The target is a fimbrial-type adhesion domain-containing protein from Chromobacterium: MKFKAMVLALSLAAPLAQAADGTLNVFGELVLSACGLDPNSQSLEVGMGLVSSQMFRKIGDRSRPVAFDIRLTECSIDTMTTVAVRFNGEADRDNGELMAINGSAAGVGIRLMGPGGGDIVLGQYSPLVGLTNGSNTLRFNAMYESTRAPVPQGQEGGIKPGSANGLAQFDLRYM

The starting design is a 75-residue minibinder: QNRRGIRYDLALHPLYPLGDYNYYQLEAFRVDPDGTRTDIVDALPTQGHELVELPKTEDPEAYLARMRAEAEAAQ

In silico complex, binder last:
Amino acid sequence: MKFKAMVLALSLAAPLAQAADGTLNVFGELVLSACGLDPNSQSLEVGMGLVSSQMFRKIGDRSRPVAFDIRLTECSIDTMTTVAVRFNGEADRDNGELMAINGSAAGVGIRLMGPGGGDIVLGQYSPLVGLTNGSNTLRFNAMYESTRAPVPQGQEGGIKPGSANGLAQFDLRYM
Amino acid sequence: QNRRGIRYDLALHPLYPLGDYNYYQLEAFRVDPDGTRTDIVDALPTQGHELVELPKTEDPEAYLARMRAEAEAAQ
């Protein structure tokens, strides 16, 4: 009258890792809008290059601007004649207007300037930009902006060199 | 080509100066007689695409005059 339960030992063979040759990400959204979005503008990459950390001498110093654009296609201005852009992402801890960096650098954030040369506040829509029928190009500039004062060599805090990457999504509002 | 009421609207929008340079975003449109505006920045000979870097000693209006002449010459 003793009932022995045999525990089935499930030997899971480690799955053979099958490396794929590559990744294809296709993503998009259909919206009510005045324009299409050029596919090359859906995944923007902005190369900031090598920027000397020593150029930042006080809070609010900015690196040389790097231009990028968002290209709108097949715009029709029959009902909606303007557009605004908003960039969404992690904000810098010391200056909420800036995009936070990821990496080994410290003491800077990423400043964006929008069409017409004004500062863009992360998470807020830009001023309205007038549209024309057909193609429209929204022009921006990116730069690093210091959020800390430099410190003497060997002291903690201040500006640290290293990788300084940022990531944001953008959305467009037509009116 | 013939200027049949076509005009060119150009502007330099100030960015952040750095060292001995001022930086601007160039805006440039061809305006047809019916009021249609066409962005022409990509057709102009600029450095770094739309970014304009001028020495602080250079008059930005002189730059705009040169770019207007380029726009007119581009057709």

The site combines target strands, which carry Asp69, Arg71, Met113, Arg139 and Asn141, with loops around Arg62 to Pro65 and Pro115 to Gly117. It is rich in arginine, and the starting binder meets it with acidic side chains: Glu53 pairs with target Arg64, Asp42 with target Arg71, and Asp39 and Glu50 with target Arg139. Binder Leu15, Tyr23 and Leu51 gather around target Pro65, while binder Gln25 hydrogen-bonds to the target backbone.

All structures and effects on binding described here are computed predictions, not laboratory measurements. Each variant mutates the working design, meaning the best binder so far.

## Variant 1: p.Glu53Tyr

The mutation p.Glu53Tyr is predicted to render the binder much less sticky toward the target. Glu53, on the binder's fourth strand, forms a salt bridge with target Arg64. With tyrosine there, the binder has no reliable placement, plausibly because a neutral ring cannot replace the charge pairing. The starting design stays as the working design.

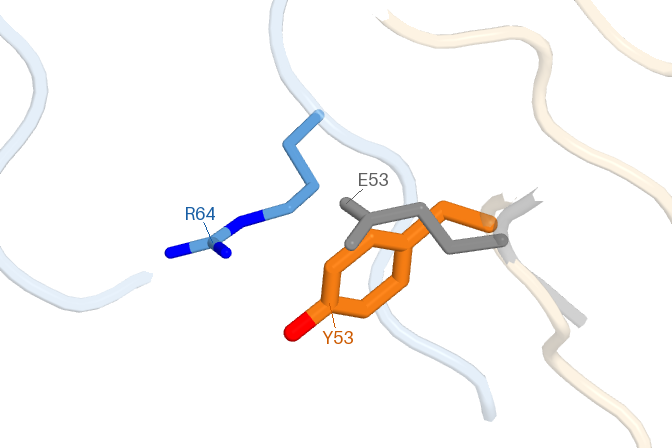
The p.Glu53Tyr mutation beside target Arg64, with the old side chain in gray, the new one in orange and the target in blue. Only one of the repeated predictions is pictured each time, with dashes for its possible hydrogen bonds; only those that persist from model to model count as bonds in the text.

## Variant 2: p.Tyr16Arg

For binding to the target, p.Tyr16Arg is predicted to be very harmful. Tyr16 sits in a binder loop and rests against target Arg62. Arginine would bring like charges together, which may be why no convincing complex emerges. The mutation is dropped.

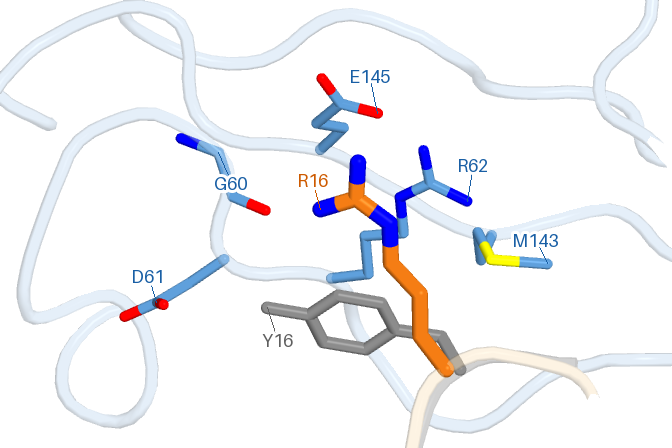
The p.Tyr16Arg variant laid onto the earlier design's pose, near target Gly60, Asp61, Arg62, Met143 and Glu145.

## Variant 3: p.Arg37Leu

The computed effect of p.Arg37Leu is strongly unfavorable for binding. Arg37, on the binder's third strand, hydrogen-bonds to target Thr132 through its backbone. Leucine could in principle do the same, yet the binder's position becomes uncertain, so the contacts do not explain this result. Arg37 stays.

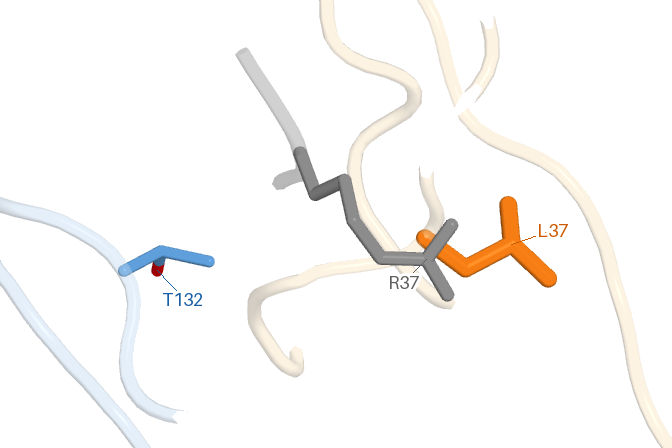
The p.Arg37Leu variant superimposed on the earlier pose, with target Thr132.

## Variant 4: p.Tyr16Ser/p.Glu50Gly

Together, p.Tyr16Ser/p.Glu50Gly are predicted to make the binder much stickier. Both positions lie in binder loops. Ser16 still rests against target Arg62 and adds a hydrogen bond to it. Gly50 gives up the glutamate's packing and salt bridge with target Arg139, but also removes a negative charge that sat close to target Asp69.

Next door, binder His49 now touches target Ala67 and hydrogen-bonds to Asp69, while binder Gln25 loses its hydrogen bond to target Asn141. Relief of repulsion and a better fit at Arg62 are both reasonable explanations, but neither mutation can be credited alone. The pair is carried forward in the new working design.

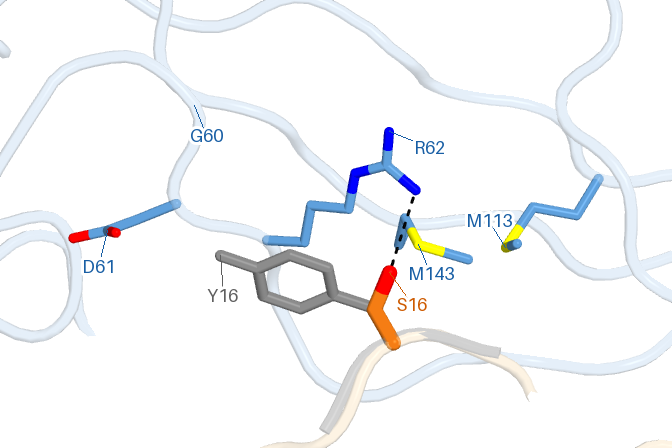
The p.Tyr16Ser mutation among target Gly60, Asp61, Arg62, Met113 and Met143.

## Variant 5: p.Ser16Glu

For modelled binding, p.Ser16Glu is harmful. The binder's loop residue still touches target Arg62, but its hydrogen bond disappears and no salt bridge replaces it. Binder Gln25 regains its bond to target Asn141 without rescuing the variant. An acid beside an arginine looks attractive, but reach and geometry seem to matter here as well as charge. Ser16 is kept.

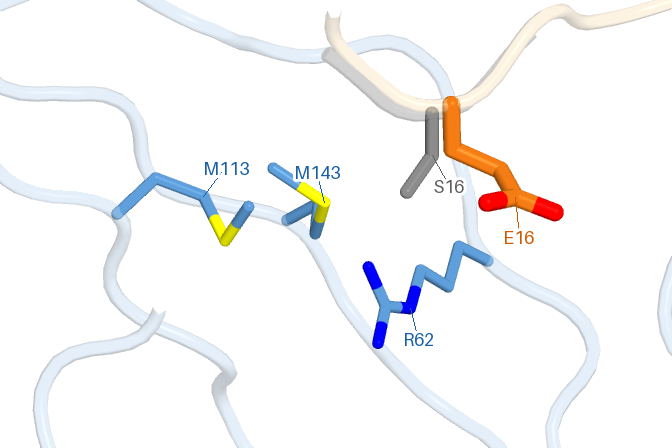
The p.Ser16Glu mutation with target Arg62, Met113 and Met143.

## Variant 6: p.Val41Ile/p.Leu51Arg

The predicted effect of p.Val41Ile/p.Leu51Arg is strongly unfavorable for binding. In the working design, loop residue Val41 leans on target Arg139, and Leu51 on the fourth strand lies against target Pro65. The variant cannot be placed with confidence. Extra bulk at 41 or a positive charge in the nonpolar contact at 51 could be responsible, and neither mutation is retained.

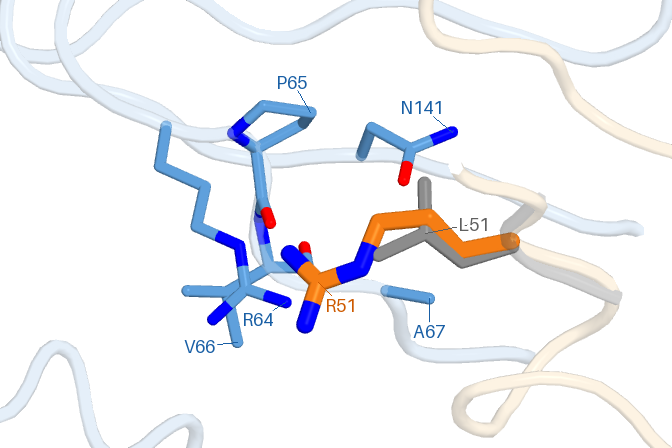
The p.Leu51Arg mutation laid onto the earlier pose, with target Arg64, Pro65, Val66, Ala67 and Asn141.

## Variant 7: p.Pro14Thr/p.Tyr23Ser

The pair p.Pro14Thr/p.Tyr23Ser is expected to leave the binder far less sticky. Pro14, on its first strand, only grazes target Met113 and Gly117, whereas Tyr23, on its second, lies against target Arg64 and Pro65. The variant yields no dependable complex. Serine lacks the ring's broad surface, and replacing proline may loosen the backbone, but these effects cannot be separated. Both mutations are discarded.

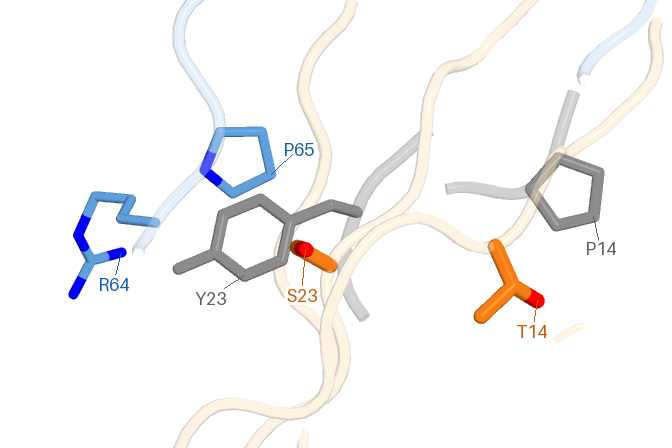
The p.Pro14Thr/p.Tyr23Ser mutations, with target Arg64 and Pro65.

## Variant 8: p.Ser16Tyr/p.Leu51Val

For binding to the target, p.Ser16Tyr/p.Leu51Val is computed to be very harmful. Back in the binder loop, Tyr16 touches target Arg62 but hydrogen-bonds to the backbone of target Gly60 instead. On the fourth strand, the shorter Val51 meets target Ala67 in place of Pro65.

The changes spread. Binder Leu15 loses touch with target Gly117, and binder Gln25 loses its bonds to the backbone of target Gly114 and Gly116 while regaining the bond to Asn141. This suggests a shift in how the binder sits, which either mutation might cause. The working design is unchanged.

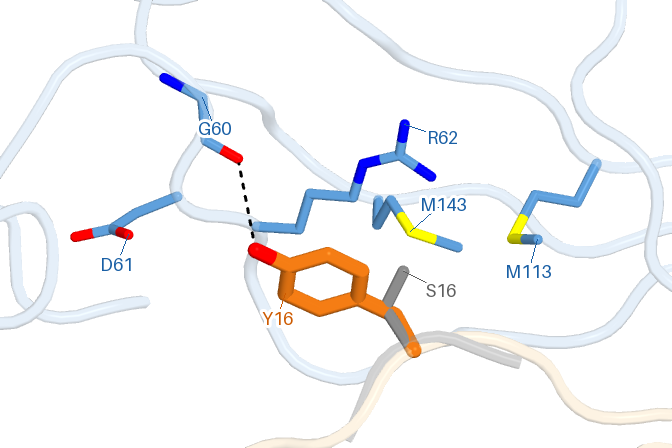
The p.Ser16Tyr mutation among target Gly60, Asp61, Arg62, Met113 and Met143.

## Variant 9: p.Asp42Tyr

The modelled effect of p.Asp42Tyr on binding is strongly unfavorable. In the working design, this loop aspartate forms salt bridges with target Arg71 and Arg139. Tyrosine leaves the binding arrangement unresolved, probably because a compact negative charge suits these arginines better than a bulky neutral ring. Asp42 remains.

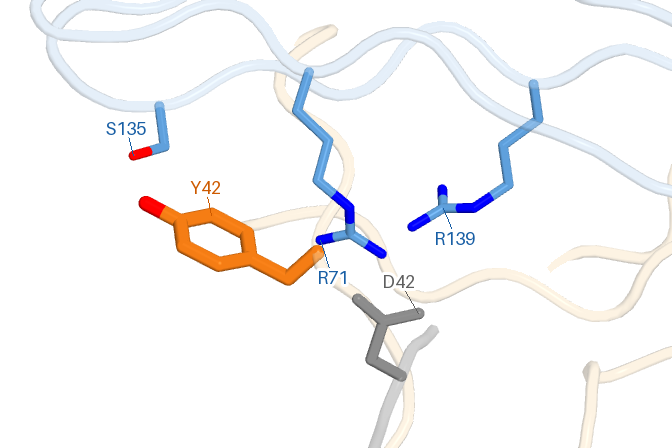
The p.Asp42Tyr variant overlaid on the earlier pose, with target Arg71, Ser135 and Arg139.

## Variant 10: p.Val41Ser

The mutation p.Val41Ser is predicted to render the binder less sticky. From its binder loop, valine presses against target Arg139, which serine only brushes. Arginine offers a hydrocarbon stem as well as a charge, and the loss of nonpolar packing likely accounts for the decline. Val41 is kept.

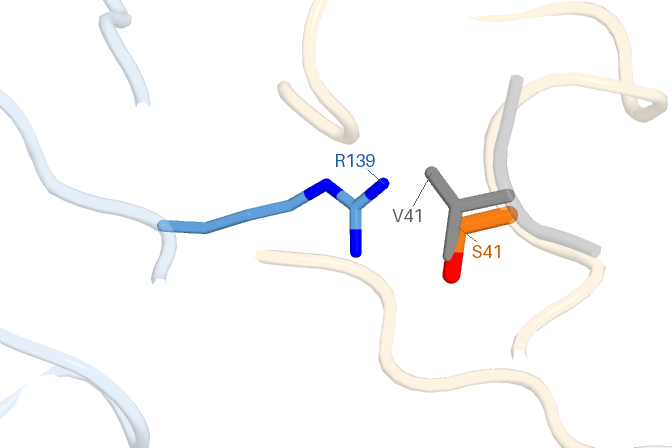
The p.Val41Ser mutation beside target Arg139.

## Variant 11: p.His49Lys

For predicted binding, p.His49Lys is beneficial. Histidine in this binder loop touches target Ala67 and hydrogen-bonds to Asp69. Lysine keeps the Ala67 contact, extends to target Phe68 and forms a salt bridge with Asp69. Its long chain and dependable positive charge appear to suit this acidic spot on a largely basic site. Lys49 joins the working design.

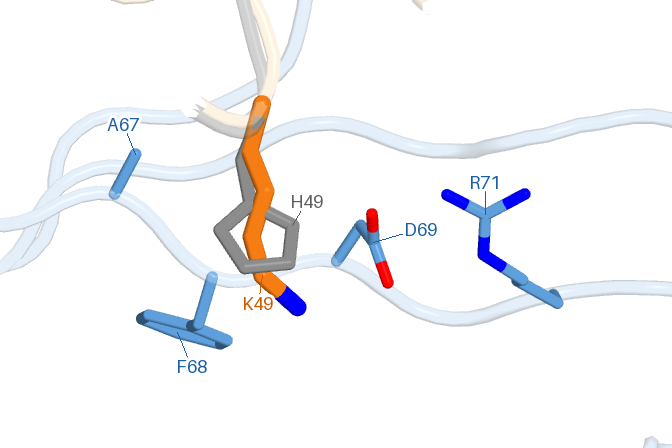
The p.His49Lys mutation with target Ala67, Phe68, Asp69 and Arg71.

## Variant 12: p.Asp32Glu

The computed effect of p.Asp32Glu is roughly neutral for binding. This position on the binder's second strand makes no lasting contact with the target in either form, and the mutation preserves its charge. The working design keeps Asp32.

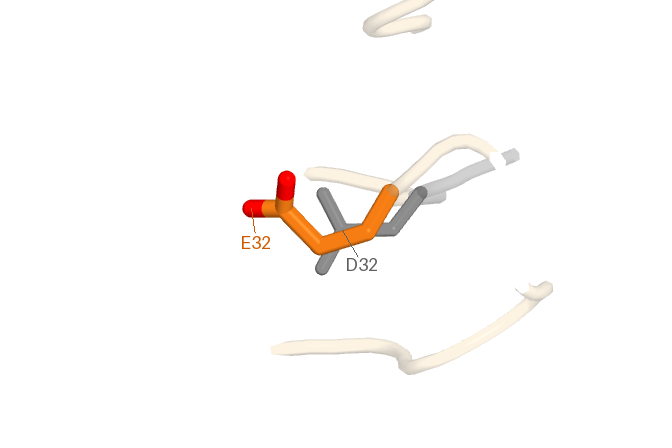
The p.Asp32Glu mutation, with no target residue close enough to draw.

## Variant 13: p.Arg37Val/p.Asp39Glu

Together, p.Arg37Val/p.Asp39Glu are predicted to make the binder much less sticky. On the working design's third strand, Arg37 only skims target Thr132, while Asp39 forms a salt bridge with target Arg139. The variant has no trustworthy placement. The longer acid might fit poorly, but replacing Arg37 was also costly in variant 3, so Glu39 cannot be singled out. Neither mutation is kept.

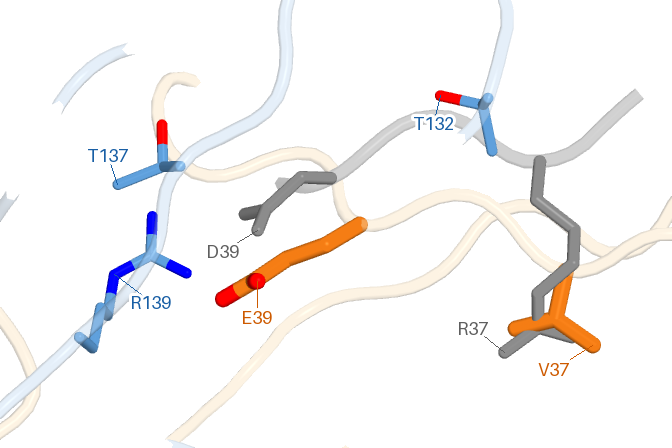
The p.Arg37Val/p.Asp39Glu variant laid onto the earlier pose, with target Thr132, Thr137 and Arg139.

## Variant 14: p.Glu70Phe

For binding to the target, p.Glu70Phe is expected to be essentially inconsequential. Position 70 lies on the binder's helix, where neither side chain steadily engages the target. That probably explains why so large a chemical change matters so little. Glu70 stays.

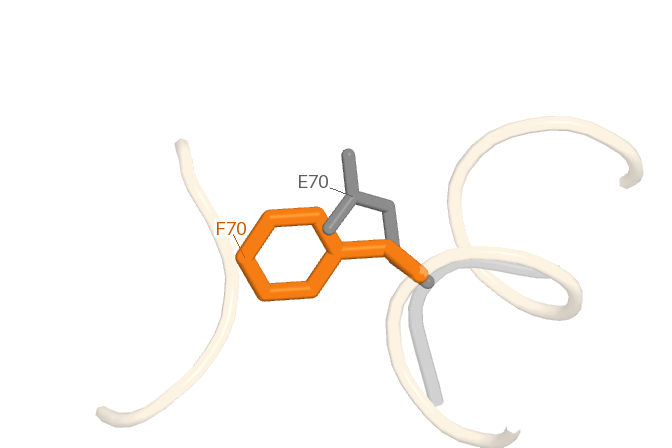
The p.Glu70Phe mutation, with no target residue near enough to show.

## Variant 15: p.Leu15Tyr

The predicted effect of p.Leu15Tyr is strongly unfavorable for binding. Leu15 reaches from a binder loop to nestle among target Pro65, Met113, Gly117 and Asn141. With tyrosine, no well-defined complex emerges, suggesting that this patch cannot accommodate a larger, rigid side chain with a polar tip. Leu15 is retained.

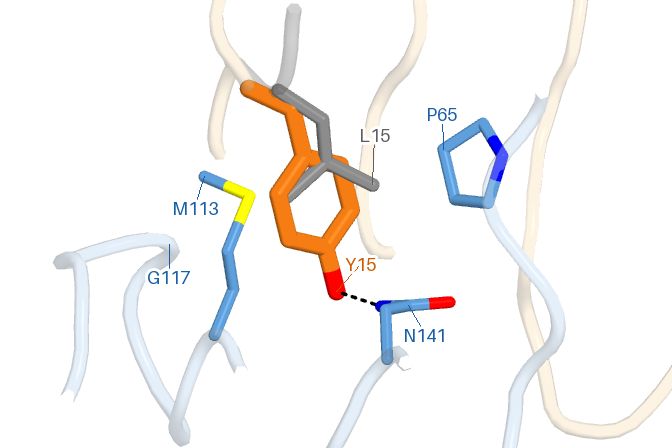
The p.Leu15Tyr mutation among target Pro65, Met113, Gly117 and Asn141.

## Variant 16: p.Lys49Trp

As modelled, p.Lys49Trp renders the binder less sticky. Tryptophan in this loop lies against target Ala67 and Asp69 and hydrogen-bonds to the latter, but the salt bridge and the contact with target Phe68 are gone. Binder Gln25 again picks up target Asn141. Since histidine and tryptophan both offer Asp69 a hydrogen bond and both trail lysine, charge pairing is the likely advantage. Lys49 stays.

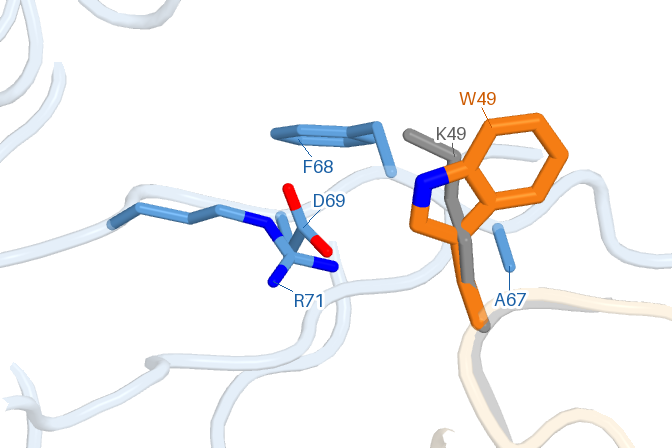
The p.Lys49Trp mutation with target Ala67, Phe68, Asp69 and Arg71.

## Variant 17: p.Tyr23Gln

For computed binding, p.Tyr23Gln is very harmful. On the working design's second strand, Tyr23 covers target Arg64 and Pro65 and hydrogen-bonds to Arg64. Glutamine retains only the Pro65 contact, and nearby binder Gln25 loses its hydrogen bonds to the backbone of target Gly114, Gly116 and Arg139. The tyrosine thus seems to help seat the strand against the target, and it is kept.

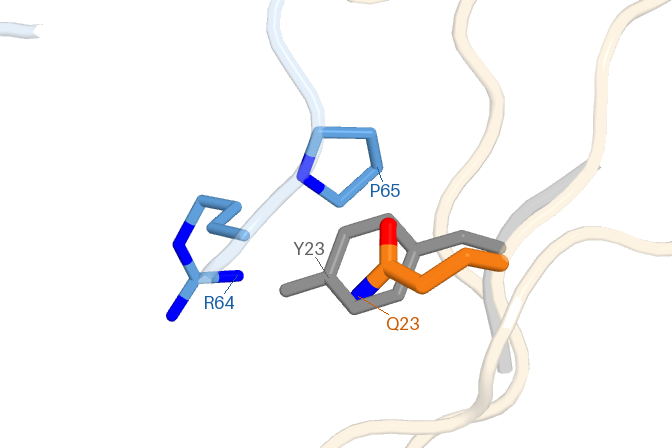
The p.Tyr23Gln mutation beside target Arg64 and Pro65.

## Variant 18: p.Glu53Asp

The expected effect of p.Glu53Asp is unfavorable for binding. Aspartate preserves the charge on the binder's fourth strand but loses the salt bridge to target Arg64 and finds no other steady partner. Being one carbon shorter, it probably cannot reach. Taken with variant 1, this suggests that both charge and length matter, and Glu53 remains.

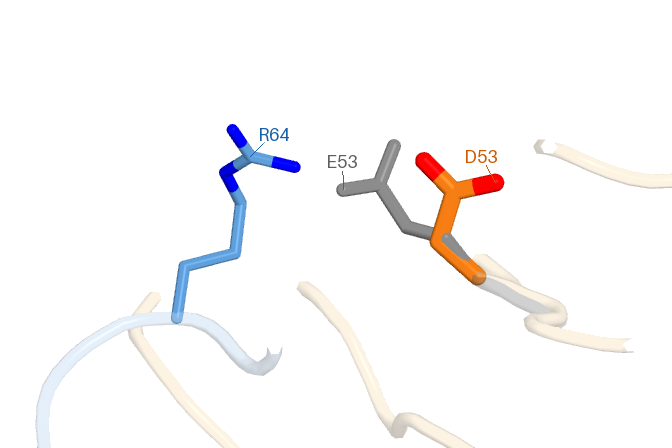
The p.Glu53Asp mutation beside target Arg64.

## The resulting design

The best design overall carries p.Tyr16Ser/p.His49Lys/p.Glu50Gly. It has a confidently modelled interface and is predicted to bind much better than the starting design.

Its sequence is: QNRRGIRYDLALHPLSPLGDYNYYQLEAFRVDPDGTRTDIVDALPTQGKGLVELPKTEDPEAYLARMRAEAEAAQ

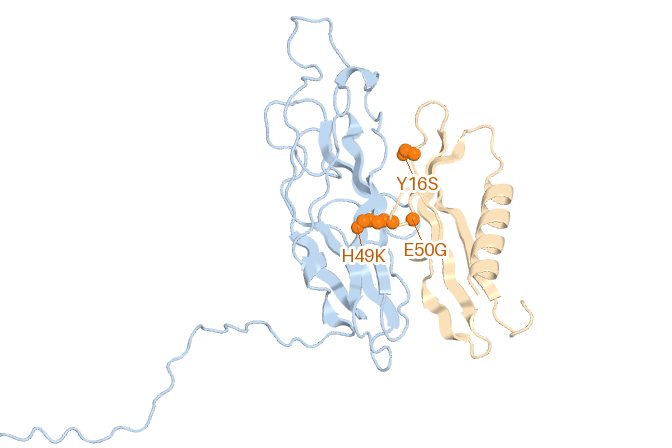
The whole final complex, with the target in pale blue, the binder in pale orange and the side chains that differ from the start as orange spheres.

## What this target wants from a binder

The predictions favor close packing around target Pro65, supplied by binder Leu15, Tyr23 and Leu51. Position 15 prefers leucine to the larger tyrosine, whereas position 23 does best with tyrosine's ring and hydroxyl against target Arg64. Alongside them, the amide of binder Gln25 bonds to the target backbone, and the nonpolar Val41 rests on target Arg139.

Around that center, they favor charges matched to their immediate neighbors. The binder presents Glu53 to target Arg64, Asp39 to target Arg139, Asp42 to target Arg71 and Arg139, and Lys49 to target Asp69. A small polar serine at binder position 16 and glycine at 50 are favored as a pair, with serine also beating glutamate at 16 on its own.

The predictions argue against removing or shortening the acid at binder position 53, putting bulky aromatics at 15, 42 or 49, or placing arginine or glutamate at 16. They also discourage shrinking Tyr23 or Val41 and making Arg37 hydrophobic, although the reason for the last is unclear. The mutations at binder positions 32 and 70, away from the interface, make little predicted difference.